# Side-chain recognition between a nanobody and a PilZ domain-containing protein

The target is a PilZ domain-containing protein from Piscirickettsiaceae.

Target sequence: MQNQPEQRKFDRIATERPISIQRNQTSIQGKMLDLSENGIGILSPEPVTTGEKVSVDFNLPLLNRASIQLEGIIIHVTSVRQQYLIGLQFTNLPTHMQAMIAEFIRYHHRLD

Starting nanobody, numbered sequentially: EVQLVESGGGLVQAGGSLRLSCVASGIIVSDNLMAWYRQPPGNERDWVATIGNRLNFYADSVKGRFTVSRDNAKNTLYLQMNSLEPEDTATYYCWDQNNKIWGQGTLVTVSS

The predicted pose of the binder on its target:
């Protein structure tokens, strides 16, 4: 029996919206492809490194034009036609952000 | 200039109810992402609830007992607190996420 981390896959929604990946003194303008309680799928025009810590900025509908800034770690990168499919796992997610993401996902499931 | 003024705090018995108000000026509360936080004596400020356009969000510790709402005509936020427990004793603050502005706080004391 394989011993796996105590982690359940969270529900994910497909959502396309602009997202900025912030690194030190530069930023990358990418596209969010999906969102879950533990991470974000991103299409990036520029490469990033697995294990890299980054901040991301984006907006969600229903949050009154407030921008969201969250921290995460790059967990995978796949090259696709001169672009990069990036998996970002959140780190140090504040409780209020956790609740807002979860409810946003629930809301989208009700609309399917 | 943005100002947030909380009121409605006081002493209440466990099991009781209390409604807090936050009157805003310099903003339109329905345009902004507004929240309630609380600071128990000797502790850090904790998130309580956030009100968005169509969705409201609550900390697990208050779900089912507290309700956030607003009255747009009065430019006022409310926090209805039911089934109060001694652990709810704190100074409660109104927060405007868009402008990063706190109110001055209103003290709630819940006695056994």
């Amino acid at each position: 029996m394989q011993n796996q981390p105590e982690q359940r896959k969270f529900d994910r929604i497909a959502t396309e919206r602009p997202i900025s990946i912030q690194r030190n003194q530069t930023s990358i303008q990418g596209k969010m492809l999906d969102l879950s309680e533990n991470g974000i799928g991103i299409l990036s025009p520029e490469p990033v490194t697995t294990g890299e810590k980054v901040s991301v900025d984006f907006n969600l509908p229903l949050l009154n034009r407030a921008s969201i800034q969250l921290e995460g770690i790059i967990i995978h990168v796949t090259s696709v036609r001169q672009q990069y499919l990036i998996g970002l796992q959140f780190t140090n997610l504040p409780t209020h952000m956790q609740a807002m993401i979860a409810e946003f996902i629930r809301y989208h499931h009700r609309l399917d | 200039e943005v100002q947030l003024v909380e009121s409605g705090g006081g002493l209440v018995q466990a099991g009781g109810s209390l409604r807090l108000s936050c009157v805003a000026s310099g903003i339109i509360v329905s345009d902004n992402l507004m929240a309630w936080y609380r600071q128990p004596p000797g502790n850090e400020r904790d998130w309580v609830a956030t009100i968005g356009n169509r969705l409201n969000f609550y900390a697990d510790s208050v779900k089912g007992r507290f309700t956030v709402s607003r009255d747009n005509a009065k430019n006022t936020l409310y926090l209805q607190m039911n089934s109060l427990e001694p652990e709810d004793t704190a100074t409660y603050y109104c927060w405007d996420q868009n402008n990063k502005i706190w109110g001055q706080g209103t003290l709630v004391t819940v006695s056994s």

All structures and binding effects here are computed, not measured.

## The CDR2 loop

Should T50V/N53M be made, predicted recognition of the target deteriorates. In the binder's CDR2, Thr50 has no steady contact, while Asn53 hydrogen-bonds to the target's loop residue Asn64. Methionine lacks asparagine's polar amide, but the variant cannot be placed reliably and the two effects cannot be separated.

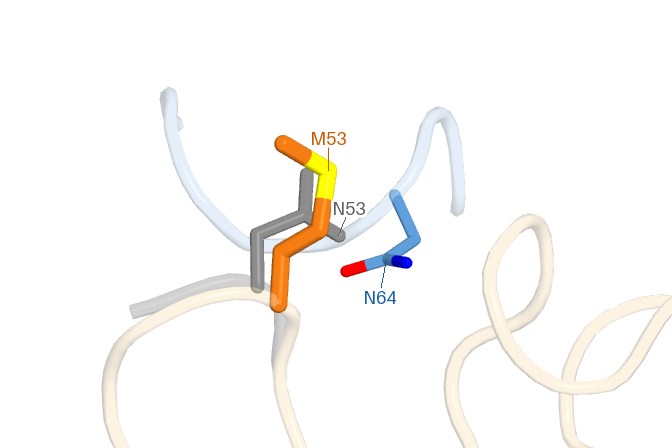
N53M overlaid on the earlier pose near Asn64, with the old side chain gray, the new one orange and target residues blue. In every panel, a dashed line is a polar contact in that particular model; the text counts only contacts that most of the models share.

The predicted binding call for L55V is a loss. The binder's Leu55 rests against the target's Leu62 and helical Tyr107. Valine yields no dependable pose, perhaps because it is too short to span that hydrophobic surface.

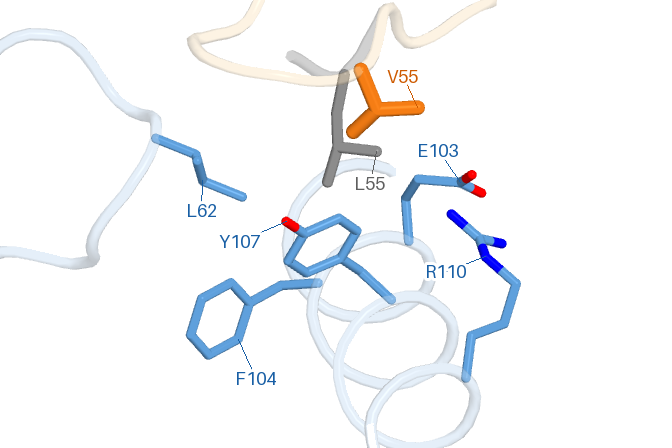
L55V overlaid on the earlier pose, with target Leu62, Phe104 and Tyr107.

Swapped into the parent sequence, D31E/L55V/N98K impairs predicted binding. The binder's Asp31, in CDR1, grazes target Asn64 and Arg65, while Asn98, in CDR3, bonds to the Asn64 backbone and lies against Ala66. The new pose is uncertain, and L55V alone could account for the loss.

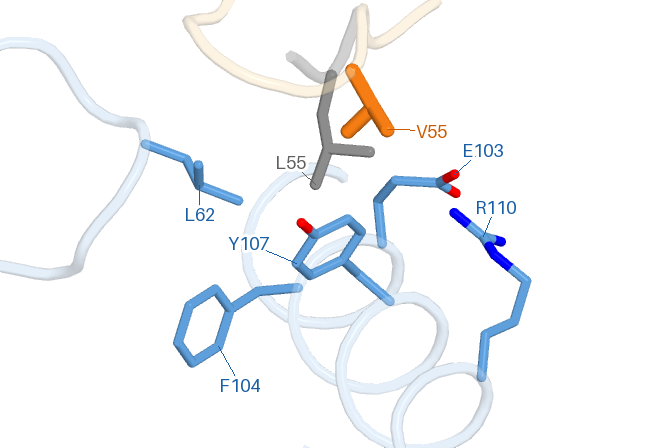
L55V overlaid on the earlier pose, near target Leu62, Glu103 and Tyr107.

If N53M is made alone, recognition is expected to weaken. No reliable pose emerges, suggesting that this parent depends on the hydrogen bonds from its Asn53 to target Asn64.

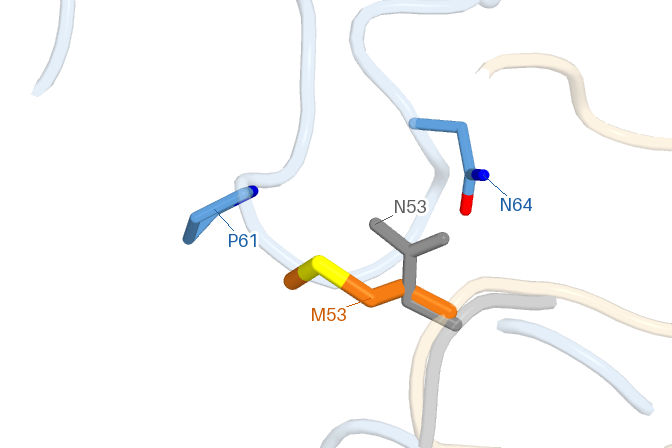
N53M beside target Pro61 and Asn64.

## CDR1 and the flanks of CDR2

The computed call for D31H is essentially no change. Histidine turns a glancing contact into a backbone hydrogen bond to target Asn64, but the bond brings no evident advantage. The binder keeps Asp31.

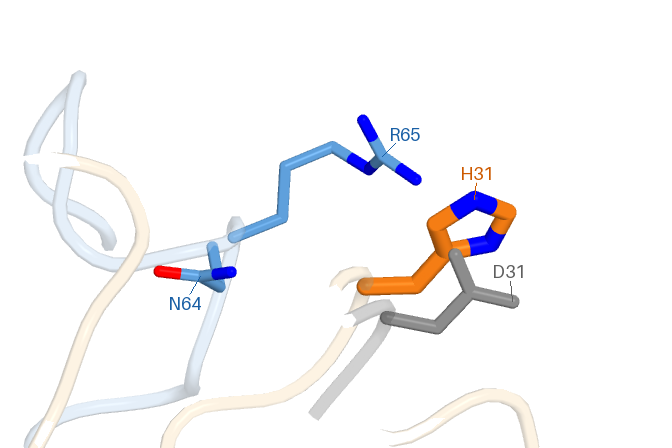
D31H beside target Asn64 and Arg65.

Introduced into the parent sequence, D31Y/N53M lowers modelled binding. The variant again has no trustworthy pose, so tyrosine at binder position 31 does not make up for replacing Asn53.

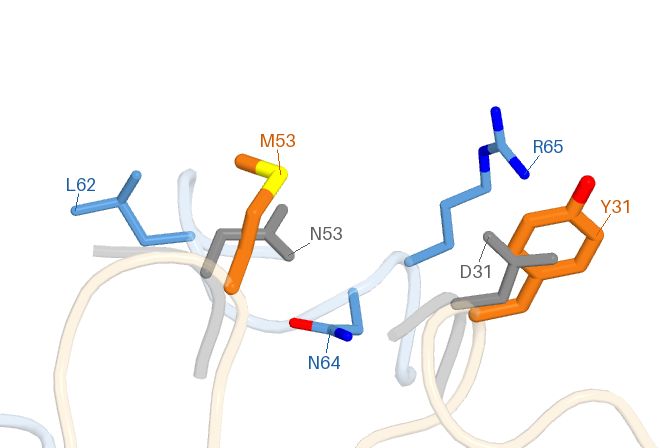
N53M and D31Y with target Leu62, Asn64 and Arg65.

Should D31Y/R54K/N56L be made, predicted recognition improves. The binder's Tyr31 gains a backbone hydrogen bond to target Asn64. In CDR2, Lys54 only brushes target Leu62 and Tyr107, whereas arginine lay against Leu62, and position 56 makes no steady contact before or after. The contacts do not explain the gain, since His31 made the same bond without benefit. All three changes enter the parent sequence.

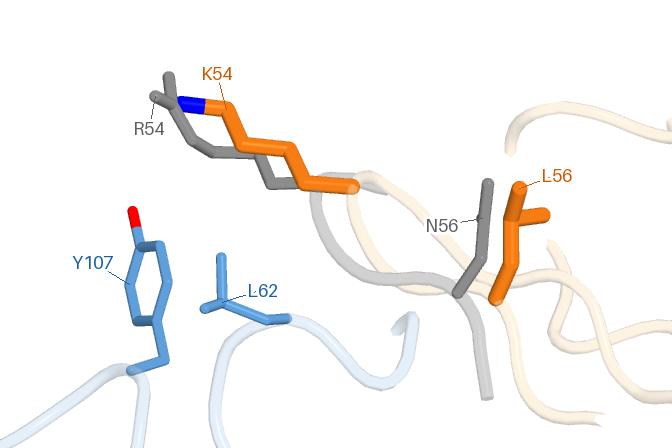
R54K and N56L with target Leu62 and Tyr107.

The predicted call for T50V/N53M on this new parent is a large loss. The binder's Asn53 here contacts target Leu62 as well as bonding to Asn64, while Thr50 still lacks a steady partner. With both replaced, the binding mode is unresolved.

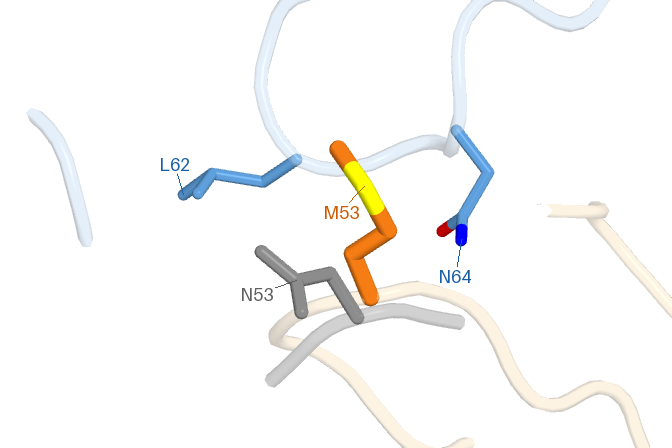
N53M overlaid on the earlier pose, with target Leu62 and Asn64.

Placed in the parent sequence, T50V/G52A sharply impairs predicted binding. The binder's Gly52 lightly touches target Leu62 and Asn64. Both changes make CDR2 more hydrophobic, but without a credible pose the cause of the loss remains open.

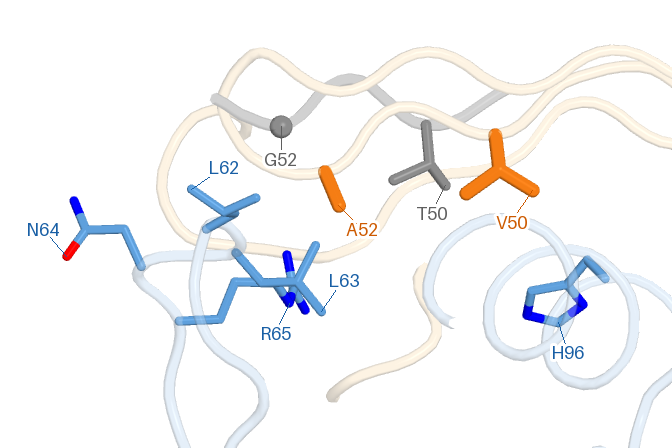
G52A and T50V with target Leu62, Leu63, Asn64 and His96.

## Between the target's loop and helix

With G52A/F57A, recognition is predicted to improve, and the binder shifts on the target. Its new Ala52 methyl meets target Leu63. Phe57 lay against Leu63 and the helix residues Ala99, Met100 and Glu103; Ala57 merely skims those helix residues.

In CDR1, the binder's Ser30 and Tyr31 give up their bonds to Asn64, and Leu33 leaves Ala66. Tyr31 instead pairs backbone to backbone with target Arg65 and Ala66 and leans on Arg65. Removing the phenyl ring may allow this reseating, although neither change is isolated. Both are carried forward.

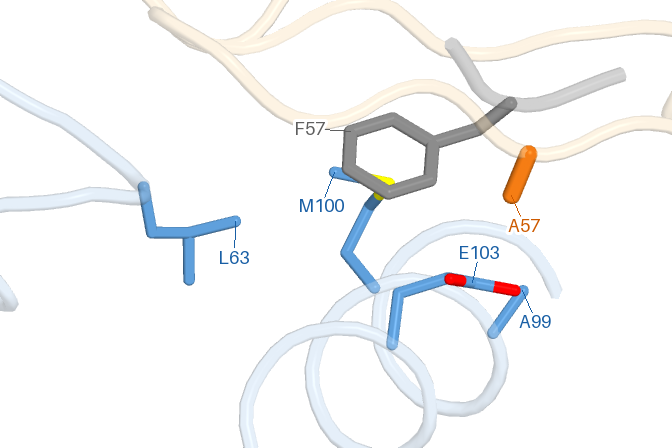
F57A with target Leu63, Ala99, Met100 and Glu103.

The computed call for A57G/K100H is a large loss. The binder's Gly57 retains only a faint contact with target Met100, while its CDR3 position 100 grazes target Gln69 as either lysine or histidine. Binder Leu33 loses Met100, and binder Gln97 loses His96. Glycine may loosen CDR2, but the histidine could also contribute.

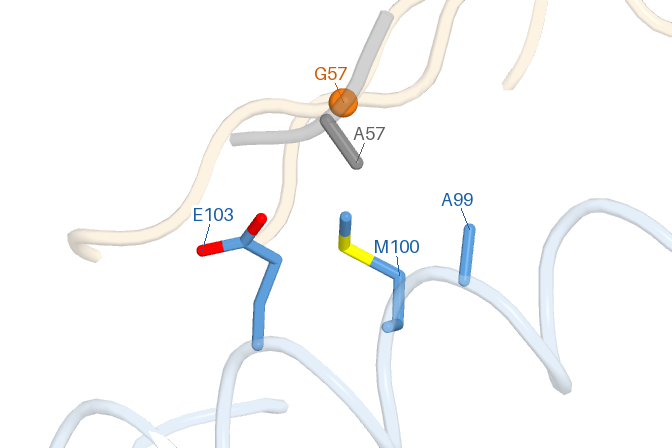
A57G with target Ala99, Met100 and Glu103.

Swapped into the reseated parent, N53M impairs predicted binding. The binder's Asn53 now bonds to the backbone of target Pro61 and contacts Leu62 and Leu63. Methionine keeps both leucines, reaches Asn64 and pairs its backbone with Leu63, while binder Lys54 gains Leu62. The Pro61 bond disappears, however, as does binder Leu33's contact with Leu63. The added packing apparently does not compensate in this setting.

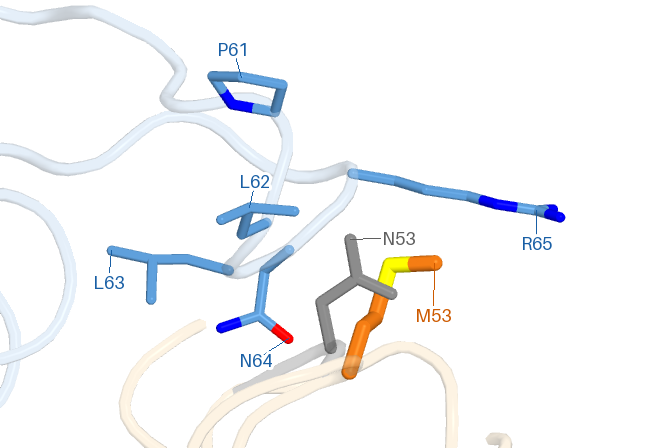
N53M along target residues Pro61 to Arg65.

Should Y31H/L56M be made, predicted recognition continues essentially unaltered. The binder's His31 keeps the packing and backbone pairing with target Arg65 and adds a further bond to it, but loses the Ala66 pairing. Position 56 barely reaches target Met100 and Glu103 with either side chain. Binder Asn53 gains a backbone bond to Leu63 as Leu33 loses touch with it. These exchanges seem to balance, and the parent sequence stays.

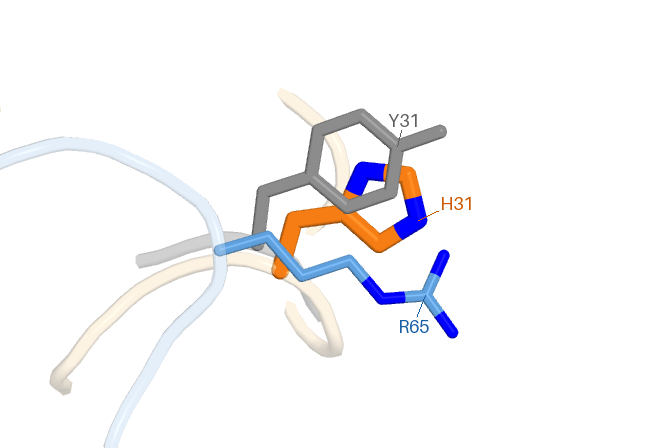
Y31H beside target Arg65.

The predicted call for T50V alone is a gain. In this pose the binder's Thr50 already rests on target Met100, and valine also reaches His96. Exchanging a hydroxyl for a methyl plausibly suits a site now covered by the helix, whereas the earlier variants carrying Val50 came from parents with no steady contact there. Binder Asn53 trades its Pro61 bond for backbone pairing with Leu63, while Tyr31 loses its Ala66 bond and Leu33 its Leu63 contact. Val50 is retained.

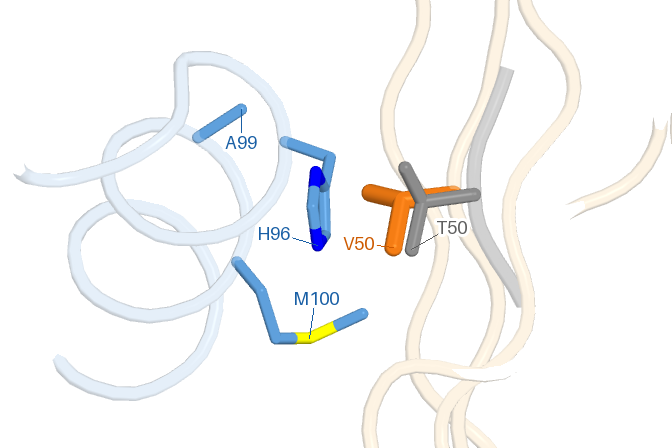
T50V with target His96, Ala99 and Met100.

Introduced into the parent sequence, L55A greatly weakens modelled binding. The binder's Leu55 bridges target Leu63 and the helix residues Met100, Glu103, Phe104 and Tyr107. Alanine reaches only Leu62 and Met100, and the backbone bond from binder Asn53 to Leu63 is lost. As with valine, a shorter side chain seems unable to fill this site.

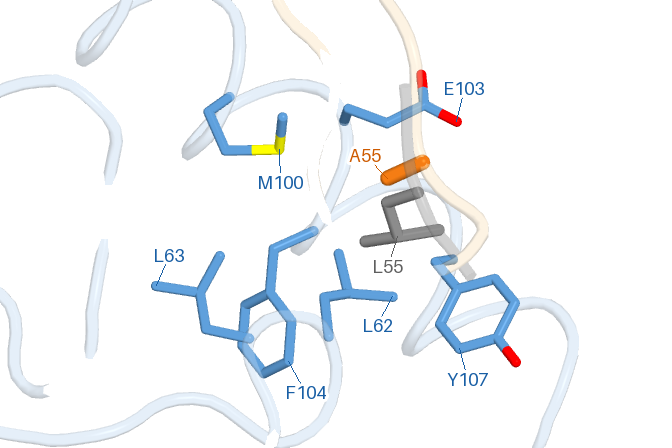
L55A with target Leu62, Leu63, Met100, Glu103, Phe104 and Tyr107.

## CDR2 and CDR3 along the target's loop

If N53F is made, recognition is expected to deteriorate. The binder's Asn53 bonds to the backbones of target Leu62 and Leu63; phenylalanine contacts Leu62 and Asn64 but keeps neither bond. Binder Gln97 gains His96, yet Tyr31 loses its packing and a hydrogen bond at Arg65, and Leu33 leaves Met100. The rigid ring may disturb the alignment of the loops.

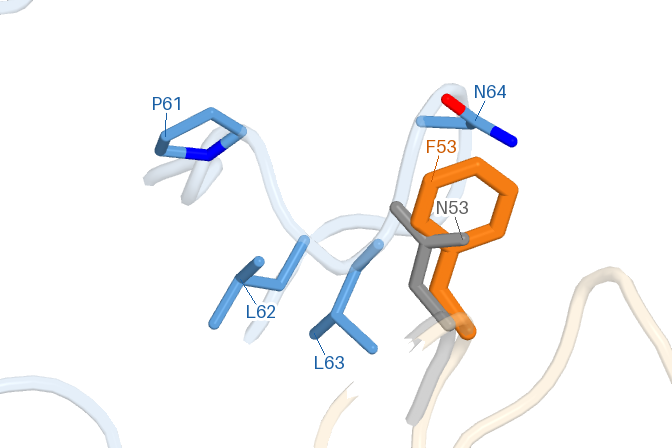
N53F along target residues Pro61 to Asn64.

The predicted call for N53M/N98S is a gain. The binder's Met53 pairs its backbone with target Leu62 and Leu63 and lies along Leu63, Asn64 and Arg65. In CDR3, Asn98 rested on target Ala66 and bonded to the Ser67 backbone; the smaller serine bonds to the backbones of both. Binder Lys54 gains packing and backbone pairing with Leu62, and Tyr31 recovers its Ala66 bond.

This extended pairing may explain the improvement. N53M alone was unfavorable in earlier parents, so its success here may depend on Ser98, Val50 or both. The pair is carried forward.

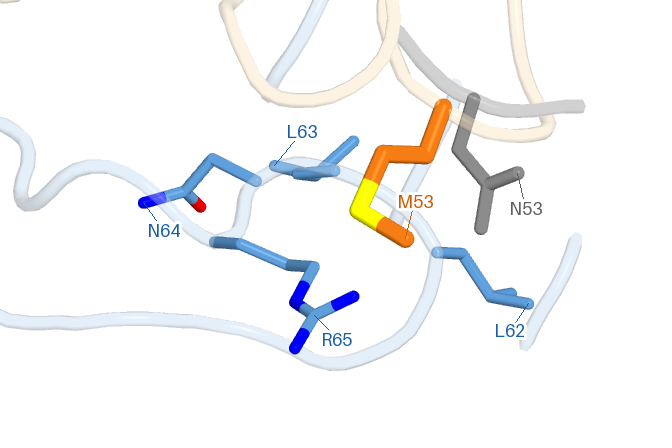
N53M along target residues Leu62 to Arg65.

Swapped into the parent sequence, A52T/L56I severely impairs predicted binding. The binder's Thr52 touches target Leu63 and Met100 as alanine did, and Ile56 remains as peripheral as leucine. Binder Lys100 gains a bond to Gln69, but the backbone pairings of Tyr31 with Ala66 and Met53 with Leu62 break. Either β-branched side chain could be distorting CDR2.

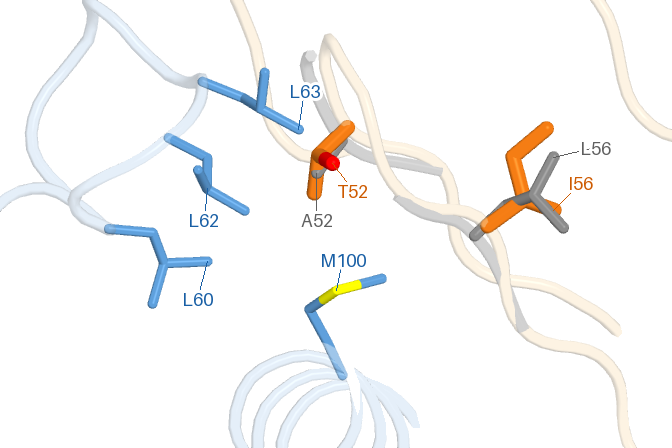
A52T and L56I with target Leu60, Leu62, Leu63 and Met100.

Should M53A/Q97Y be made, predicted recognition deteriorates sharply. Alanine removes most of the side chain lying along the target loop. Tyrosine replaces the binder's Gln97, which fits against target Ile68 and Met97 and hydrogen-bonds to His96. Lost packing or crowding could be responsible, but no reliable pose is available to distinguish them.

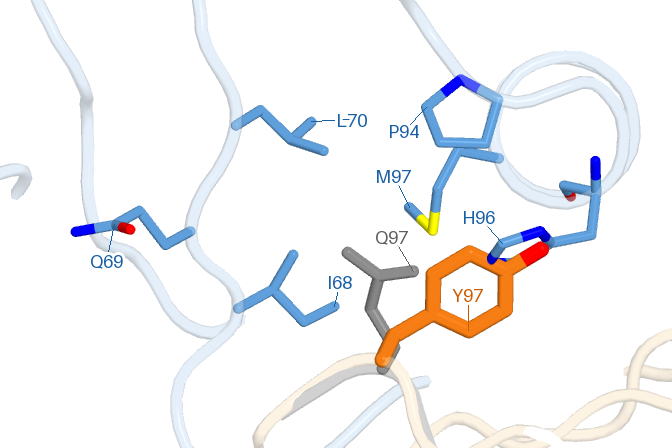
Q97Y overlaid on the earlier pose, with target Ile68, His96 and Met97.

## The assembled interface

The best design carries D31Y/T50V/G52A/N53M/R54K/N56L/F57A/N98S. It is predicted to bind far better than the starting nanobody, with a confidently modelled interface.

Final sequence: EVQLVESGGGLVQAGGSLRLSCVASGIIVSYNLMAWYRQPPGNERDWVAVIAMKLLAYADSVKGRFTVSRDNAKNTLYLQMNSLEPEDTATYYCWDQSNKIWGQGTLVTVSS

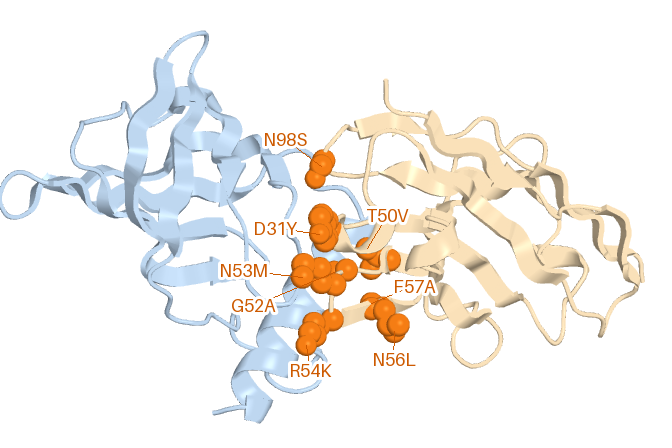
The final complex, with the target pale blue, the binder pale orange and side chains that differ from the start as orange spheres.

The predictions favor a binder that hydrogen-bonds along the backbone of the target's Leu62–Ser67 loop, using Tyr31, Met53, Lys54 and Ser98. Histidine appears tolerable at position 31, while methionine at 53 is favored only in the final context, alongside Val50 and Ser98.

Against the target's helix and neighboring Leu63, they favor closely fitted hydrophobic side chains: a full-length leucine at binder position 55, valine at 50, and alanines at 52 and 57, adopted together. Binder Leu33 also covers target Ile68, Met97 and Met100. Target His96 takes hydrogen bonds from binder Tyr37, Trp95 and Gln97 and packs against Ala35 and Trp47, although none of these was varied alone.

The predictions disfavor shortening Leu55 or placing phenylalanine at 53, as well as the combinations A57G/K100H, A52T/L56I and M53A/Q97Y. Above all, a side chain's predicted value depends on its setting, so a change that fails in one parent can merit another test once the binder has shifted.